# Minibinder design review: a PPOX class F420-dependent oxidoreductase

The target is a PPOX class F420-dependent oxidoreductase from an Actinomycetota bacterium.

Target sequence: MIIDDLAAGKYISLATFKKDGTRVATPVWVTREGDHLYVITEANSGKAKRLRNSPRAQVAACDMRGTVTGEVVDAEAVLLDAQGTKEVVARVDAKYGLMAKVFGLRGKIAGLMGKAPEQVGIRISLQPQ

Starting binder: STLELVLEGFNLLEELYKNIDDEEKRDEILDKIDEIVDILEEIVKKDPNQPWIEAFFAIVAYYIQYGKEGVDPEVDLILVNILKKLVKEEIKK

Predicted complex (target, then binder):
């Protein structure tokens, strides 16, 4: 199944769209629960801003650099509330281990300085192909 | 050694953060980081149990996702200097 392939690796390319239609794609860590993919991003990120405007998205398997390695799939991506975000953070911590601990340390340092960025979860639903 | 290469990667990240607003220096440093990533990726293919490579890649992946706008030098210099100290201690063992 395409969702299995997207969830199998460390990264997917998540594309979101500006109001003028410009496509912006970046590699993101990915987790799966049920029939959906889940991603964490900073609440003030460009992708979060774009998703507040439109849930239109595309996803593809990719490497760390964002080079697409699989089929690009149309999707709908929506921002989660605080509880949904906490659940995605927990799944990311479980999947990514030491890499997630590095970001935890960064967050603690930022928090001590009053600068911790707010995170928001994203639920991704694949559209029929 | 692998750890010395990881330490060089963290040194380059430190230089990146110190020069984040200088486009020419930033691009120069990113090219060097990219070369180290290529070498480290080959090491991981042969031996996937590489926690220090994973730590370095976490920071590189963050930069690729958010770009220079995601960098806060006050925070990120502290982070990378903690990781450098830990790697240096590991090398001494």
């Amino acid at each position: 199944m395409i969702i299995d392939d997207l969830a199998a690796g460390k990264y997917i390319s998540l594309a979101t769209f500006k109001k003028d239609g410009t496509r912006v794609a970046t590699p993101v860590w990915v987790t799966r629960e049920g029939d959906h993919l889940y991603v964490i991003t900073e609440a003030n990120s460009g992708k979060a801003k774009r998703l507040r405007n439109s849930p239109r998205a595309q996803v593809a398997a990719c490497d760390m650099r964002g080079t697409v390695t699989g089929e690009v799939v149309d999707a709908e991506a929506v921002l989660l509330d605080a509880q949904g975000t906490k659940e995605v953070v927990a799944r990311v911590d479980a999947k990514y281990g030491l890499m997630a601990k590095v970001f935890g340390l960064r967050g603690k340092i930022a928090g001590l300085m009053g600068k911790a960025p707010e995170q928001v979860g994203i639920r991704i639903s694949l559209q029929p192909q | 050694s692998t750890l010395e290469l990881v330490l060089e990667g963290f040194n380059l990240l430190e230089e990146l953060y110190k020069n984040i607003d200088d486009e020419e220096k930033r691009d120069e440093i990113l090219d060097k980081i990219d070369e180290i990533v290529d070498i480290l990726e080959e090491i991981v293919k042969k031996d996937p149990n590489q926690p220090w490579i994973e730590a370095f890649f976490a920071i590189v992946a963050y930069y690729i996702q958010y770009g220079k706008e995601g960098v806060d030098p006050e925070v990120d210099l502290i982070l990378v200097n903690i990781l450098k100290k830990l790697v240096k201690e590991e090398i001494k063992k």

All structures and effects on binding are computed rather than measured, and may be mistaken.

## Glutamate in place of Asp34, alanine in place of Gln65

Predicted binding is far weaker with these two binder mutations, so the starting sequence remains the working design. Glu34 keeps the salt bridge to target Arg65 but loses a backbone hydrogen bond, while Ala65 cannot replace glutamine's hydrogen bond to target Lys47. Nearby packing also thins. Either mutation could be responsible.

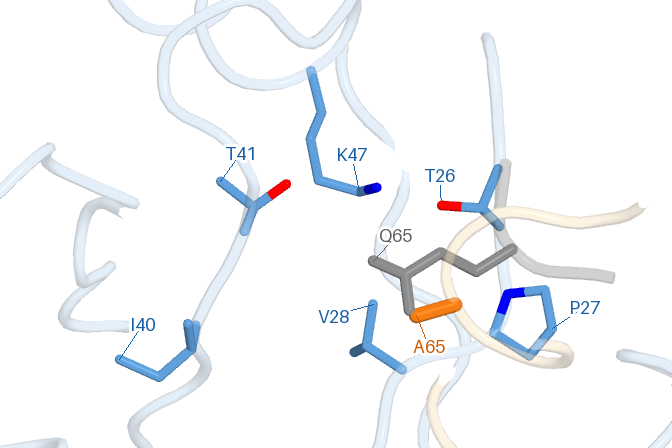
Alanine in place of Gln65 near target Thr26, Pro27, Val28 and Lys47, with the old side chain gray, the new one orange and the target blue. In every panel, a dashed line is a polar contact in that particular model; a bond that most other predictions lack is treated as absent in the text.

## Asparagine in place of Asp34, methionine in place of Ala55

This variant comes out ahead in the prediction and becomes the working design. On binder helix 3, Ala55 hardly reaches target Leu98 and Val102, whereas methionine lies against both. Asn34 gives up its charge but hydrogen-bonds to target Arg65. Covering the hydrophobic patch is a plausible source of the gain, though neither mutation is tested alone.

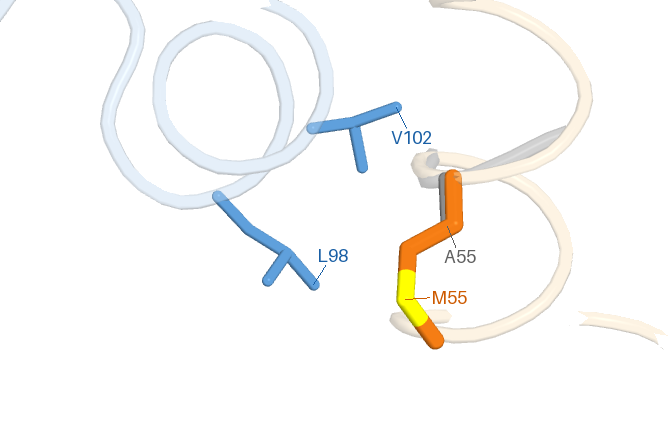
Methionine in place of Ala55, beside target Leu98 and Val102.

## Phenylalanine in place of Pro51, tryptophan in place of Val71

The pair is computed to be unfavorable and is dropped. Phe51 gains packing against target Leu98 and Met99, but binder Met55 and Ala58 lose their respective contacts there, suggesting that the ring merely displaces its neighbors. Trp71, in a loop, finds no lasting partner.

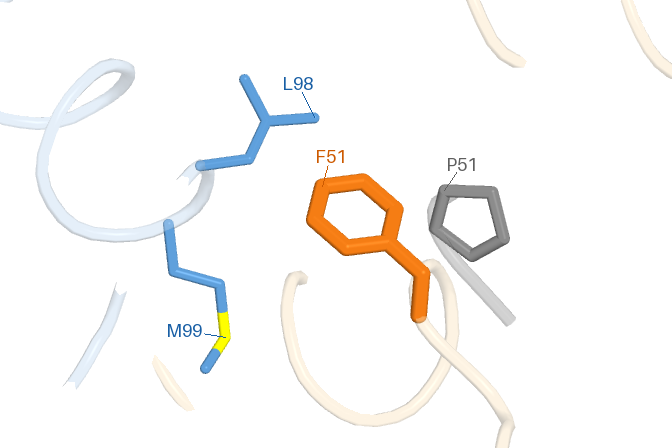
Phenylalanine in place of Pro51, beside target Leu98 and Met99.

## Leucine in place of Asn34, tryptophan in place of Asp76

By the model, this variant is much less likely to bind, and it is set aside. Leu34 loses the hydrogen bonds to target Arg65. Trp76 rests against target Phe103 and Arg106, but that arginine loses its salt bridge and its bond to the backbone of binder Gly70. Added hydrophobic contact seems a poor substitute for polar partners around these arginines.

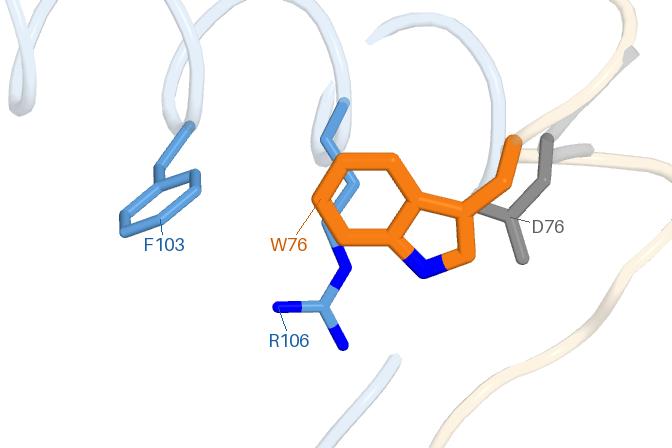
Tryptophan in place of Asp76, beside target Phe103 and Arg106.

## Tryptophan in place of Met55, aspartate in place of Val75

The variant falls far behind in the prediction and is discarded. It cannot be placed reliably on the target, so only the old contacts offer clues. Val75 sits against target Arg106, Ile109 and Ala110, where burying a carboxylate may be costly, and tryptophan may crowd target Leu98 and Val102.

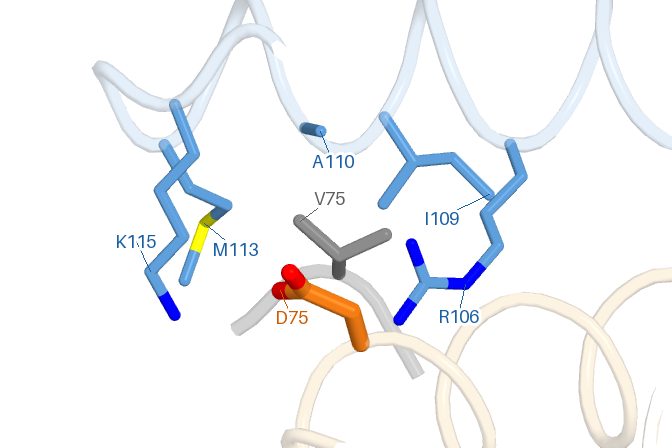
Aspartate in place of Val75, with target Arg106, Ile109 and Ala110.

## Leucine in place of both Tyr62 and Gln65

Predicted binding is much weaker, and the working design stands. The leucines contact target Phe103 but cannot supply the hydrogen bonds from Tyr62 to target Glu42 and Arg106, or from Gln65 to target Lys47. The binder shifts and its helix 2 contacts rearrange, suggesting that these polar groups help set its position.

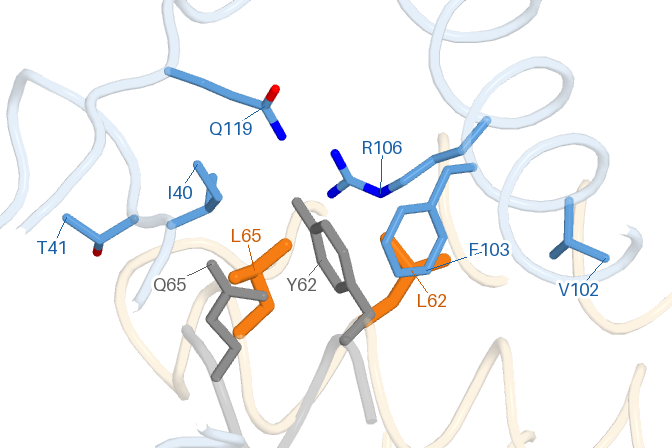
Leucines in place of Tyr62 and Gln65 near target Ile40, Phe103 and Arg106, with the old binder overlaid on the new pose.

## Isoleucine in place of Asp72, serine in place of Val75, glycine in place of Ile78

Together these are computed to be highly unfavorable, and none is kept. No dependable bound arrangement emerges. The mutations remove a salt-bridge partner for target Lys115 and two side chains that cover target Ile109. Glycine may also destabilize binder helix 4.

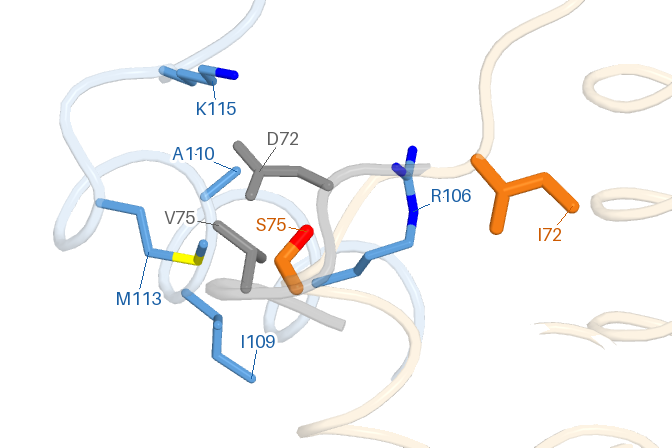
Serine in place of Val75 and isoleucine in place of Asp72, with target Arg106, Ile109 and Lys115.

## Leucine in place of Val37, phenylalanine in place of Val60

The prediction is essentially unchanged, so both valines stay. Leu37 touches target Met64 and Arg65 just as valine does. Phe60, despite its size, only grazes target Met64, and binder Ala61 and Ile64 lose contact with that residue at no evident cost.

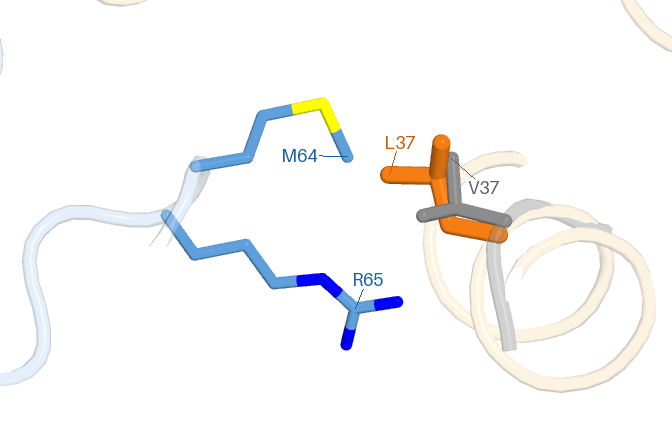
Leucine in place of Val37, beside target Met64 and Arg65.

## Valine in place of Ile59, glutamate in place of Ile78

Predicted binding is stronger, and both mutations join the working design. Val59 draws back from target Val102, while Glu78 still lies against target Ile109, now accompanied by binder Ile82. The contacts do not readily explain the gain. Asn34 loses its backbone bond to target Arg65 and binder Gln65 its bond to target Lys47, so neither bond appears essential.

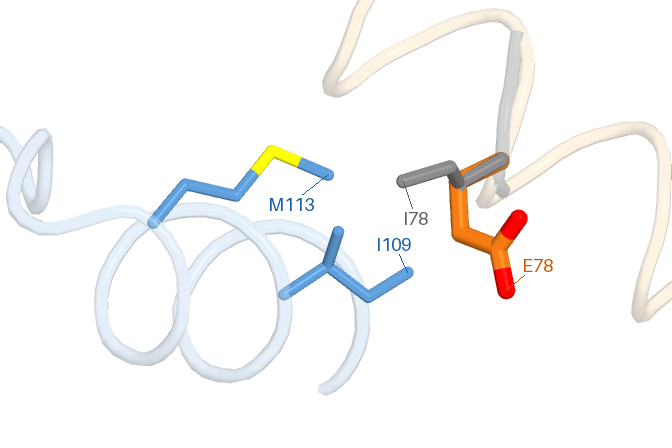
Glutamate in place of Ile78, beside target Ile109 and Met113.

## Valine in place of Glu74, serine in place of Asp76

The model makes this variant far less likely to bind, so both acids are retained. Helix 4 loses its salt bridges to target Lys115 and Arg106, along with packing against target Met113. Ser76 hydrogen-bonds to the arginine, but binder Gly70 no longer does. As with tryptophan at 76, the result suggests that aspartate holds target Arg106 in position.

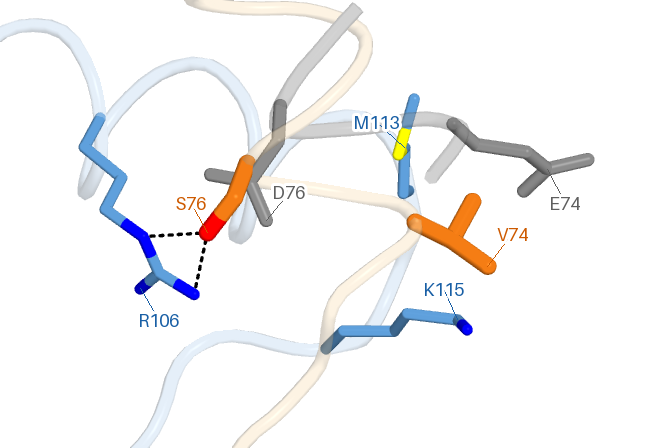
Valine in place of Glu74 and serine in place of Asp76, near target Arg106, Met113 and Lys115.

## Serine in place of Ala61, tyrosine in place of Ile64, methionine in place of Gln65

This helix 3 trio is computed to be favorable and is carried forward. Ser61 adds a hydrogen bond to target Tyr11, and Tyr64 keeps contact with target Pro27 and Arg65. Binder Met65 extends glutamine's packing from target Val28 to Trp29 and Phe103, with a backbone bond to target Lys47. Any of the three could contribute.

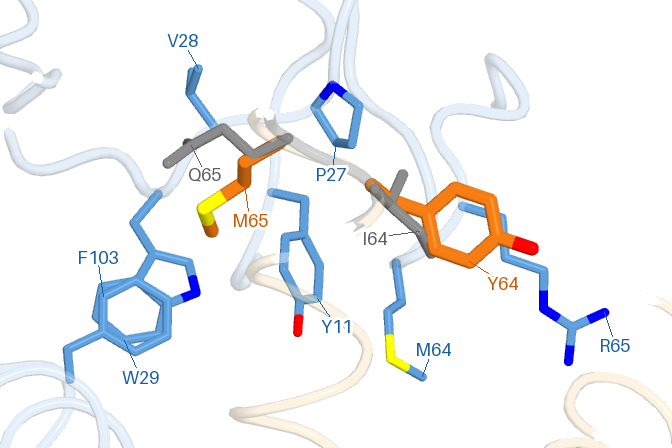
Methionine in place of Gln65 and tyrosine in place of Ile64, near target Pro27, Val28, Trp29, Arg65 and Phe103.

## Leucine in place of Phe57, glutamine in place of Met65

The variant comes out level in the prediction and is not adopted. Leu57 preserves contact with target Met64. Gln65 keeps methionine's contacts except target Trp29, to which binder Ser61 now hydrogen-bonds instead of target Tyr11. Methionine therefore seems unlikely to explain the preceding gain alone.

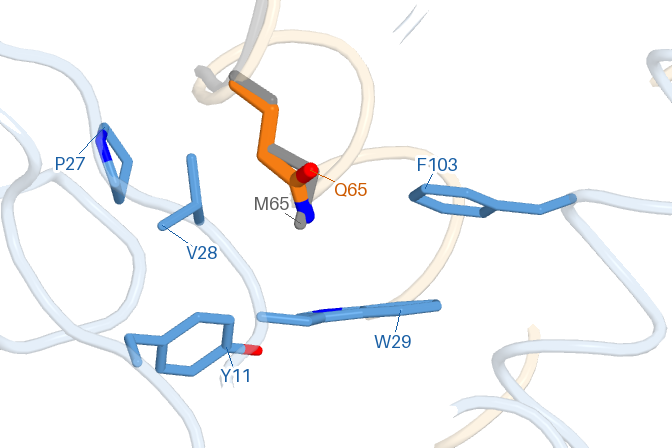
Glutamine in place of Met65, near target Val28, Trp29 and Phe103.

## Leucine in place of Val37, threonine in place of Glu78

Predicted binding holds steady, leaving the working design as it is. Leu37 adds contact with target Met64, and Thr78 stays against target Ile109, although binder Ile82 lets go. Position 78 apparently does not need a negative charge.

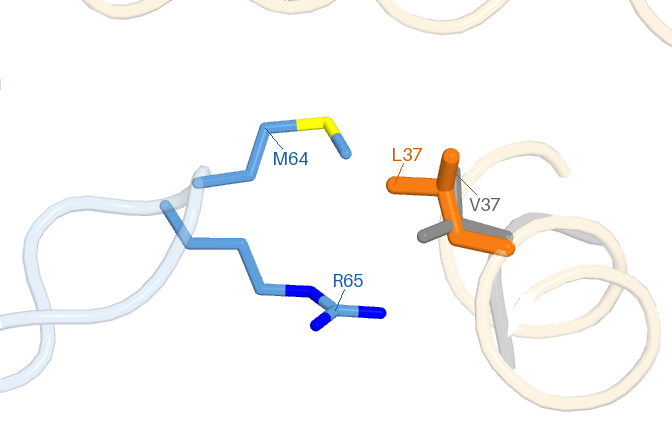
Leucine in place of Val37, beside target Met64 and Arg65.

## Glutamine in place of Glu41, leucine in place of Met55, glutamine in place of Ala58

This combination lands far behind in the prediction and is dropped. Gln41 forfeits a salt bridge to target Arg65, and Leu55 loses most of methionine's contact with target Leu98 and Val102. Gln58 bonds to the backbone of target Val102 but leaves Phe103, and it puts an amide in a hydrophobic patch. The individual costs cannot be separated.

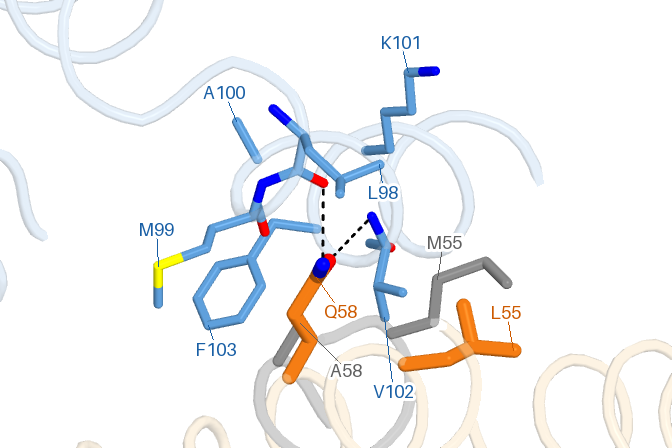
Glutamine in place of Ala58 and leucine in place of Met55, near target Leu98, Met99, Val102 and Phe103.

## Aspartate in place of Asn34, phenylalanine in place of Val59

By the model, binding is about as likely as before, and neither mutation is kept. Asp34 restores a salt bridge to target Arg65 and Phe59 reaches target Val102, while binder Ile82 leaves target Ile109. With binder Asp38 and Glu41 already engaging that arginine, a third acid may add little.

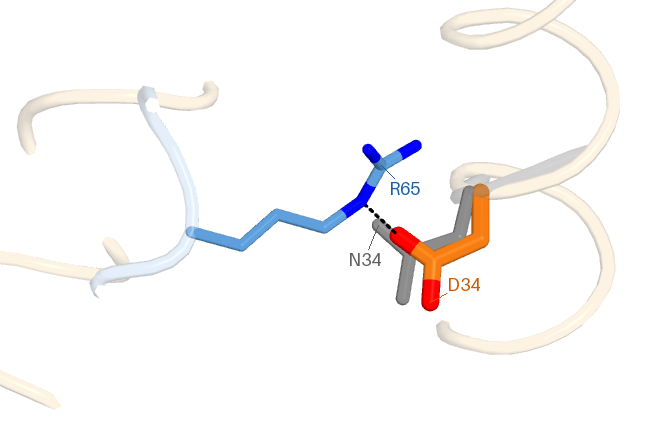
Aspartate in place of Asn34, beside target Arg65.

## Aspartate in place of Asn34, phenylalanine in place of Leu83

The computed effect is neutral, so the working design stands. The salt bridge to target Arg65 returns, and Phe83 settles against target Val102 and Leu105, which leucine scarcely reaches. Binder Ile82 again loses target Ile109, possibly offsetting these additions.

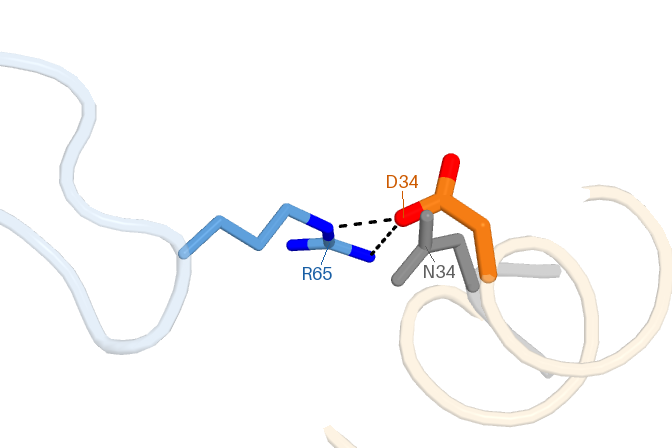
Aspartate in place of Asn34, with target Arg65.

## Glutamate in place of Asp38, threonine in place of Phe57

Predicted binding is about the same, and the pair is not carried forward. Glu38 loses the salt bridge to target Arg65, and Thr57 contacts target Met99 instead of Met64. Binder Glu41 still pairs with the arginine, which may explain the tolerance.

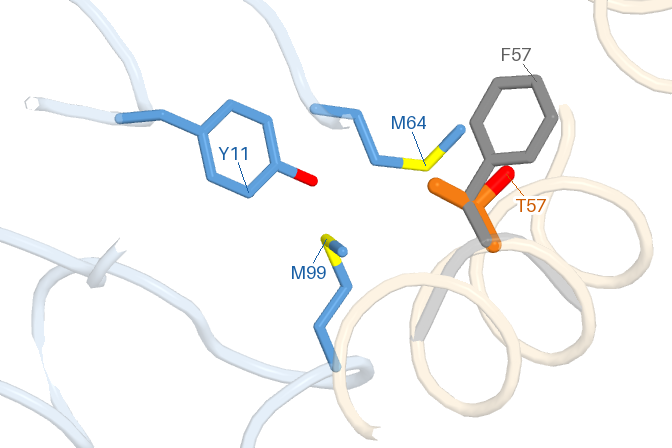
Threonine in place of Phe57, near target Tyr11, Met64 and Met99.

## The final design and what the predictions favor

The best design carries Asn34, Met55, Val59, Ser61, Tyr64, Met65 and Glu78. It comes out far ahead of the start in the prediction, with a confidently modelled interface.

Final binder: STLELVLEGFNLLEELYKNIDDEEKRDEILDKINEIVDILEEIVKKDPNQPWIEMFFAVVSYYYMYGKEGVDPEVDLELVNILKKLVKEEIKK

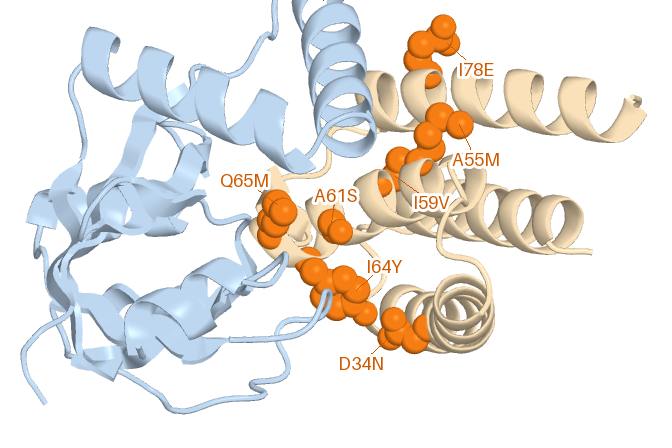
The final complex, with the target pale blue, the binder pale orange and side chains that differ from the start as orange spheres.

The predictions favor acidic partners for the target's basic residues: binder Asp76 for target Arg106, Asp72 and Glu74 for target Lys115, and Glu41, supported by asparagine or aspartate at 34, for target Arg65. In the center, they favor hydroxyl groups, with Tyr62 bridging target Glu42 and Arg106 and Ser61 near target Tyr11, alongside Tyr64 and either methionine or glutamine at 65.

Along the helical target surface from Leu98 to Ala110, they favor nonpolar side chains of fitting size: flexible Met55, small Ala58 and compact Val75. Binder positions 37, 57 and 59 tolerate variation, and 78 accepts glutamate or threonine.

Because mutations come in groups, these assignments are inferences. The predictions argue against removing the acids at 74 and 76, stripping the central hydrogen-bonding groups, or putting polar residues at 58 and 75. Extra aromatic bulk at the edges brings no predicted gain in any variant that carries it.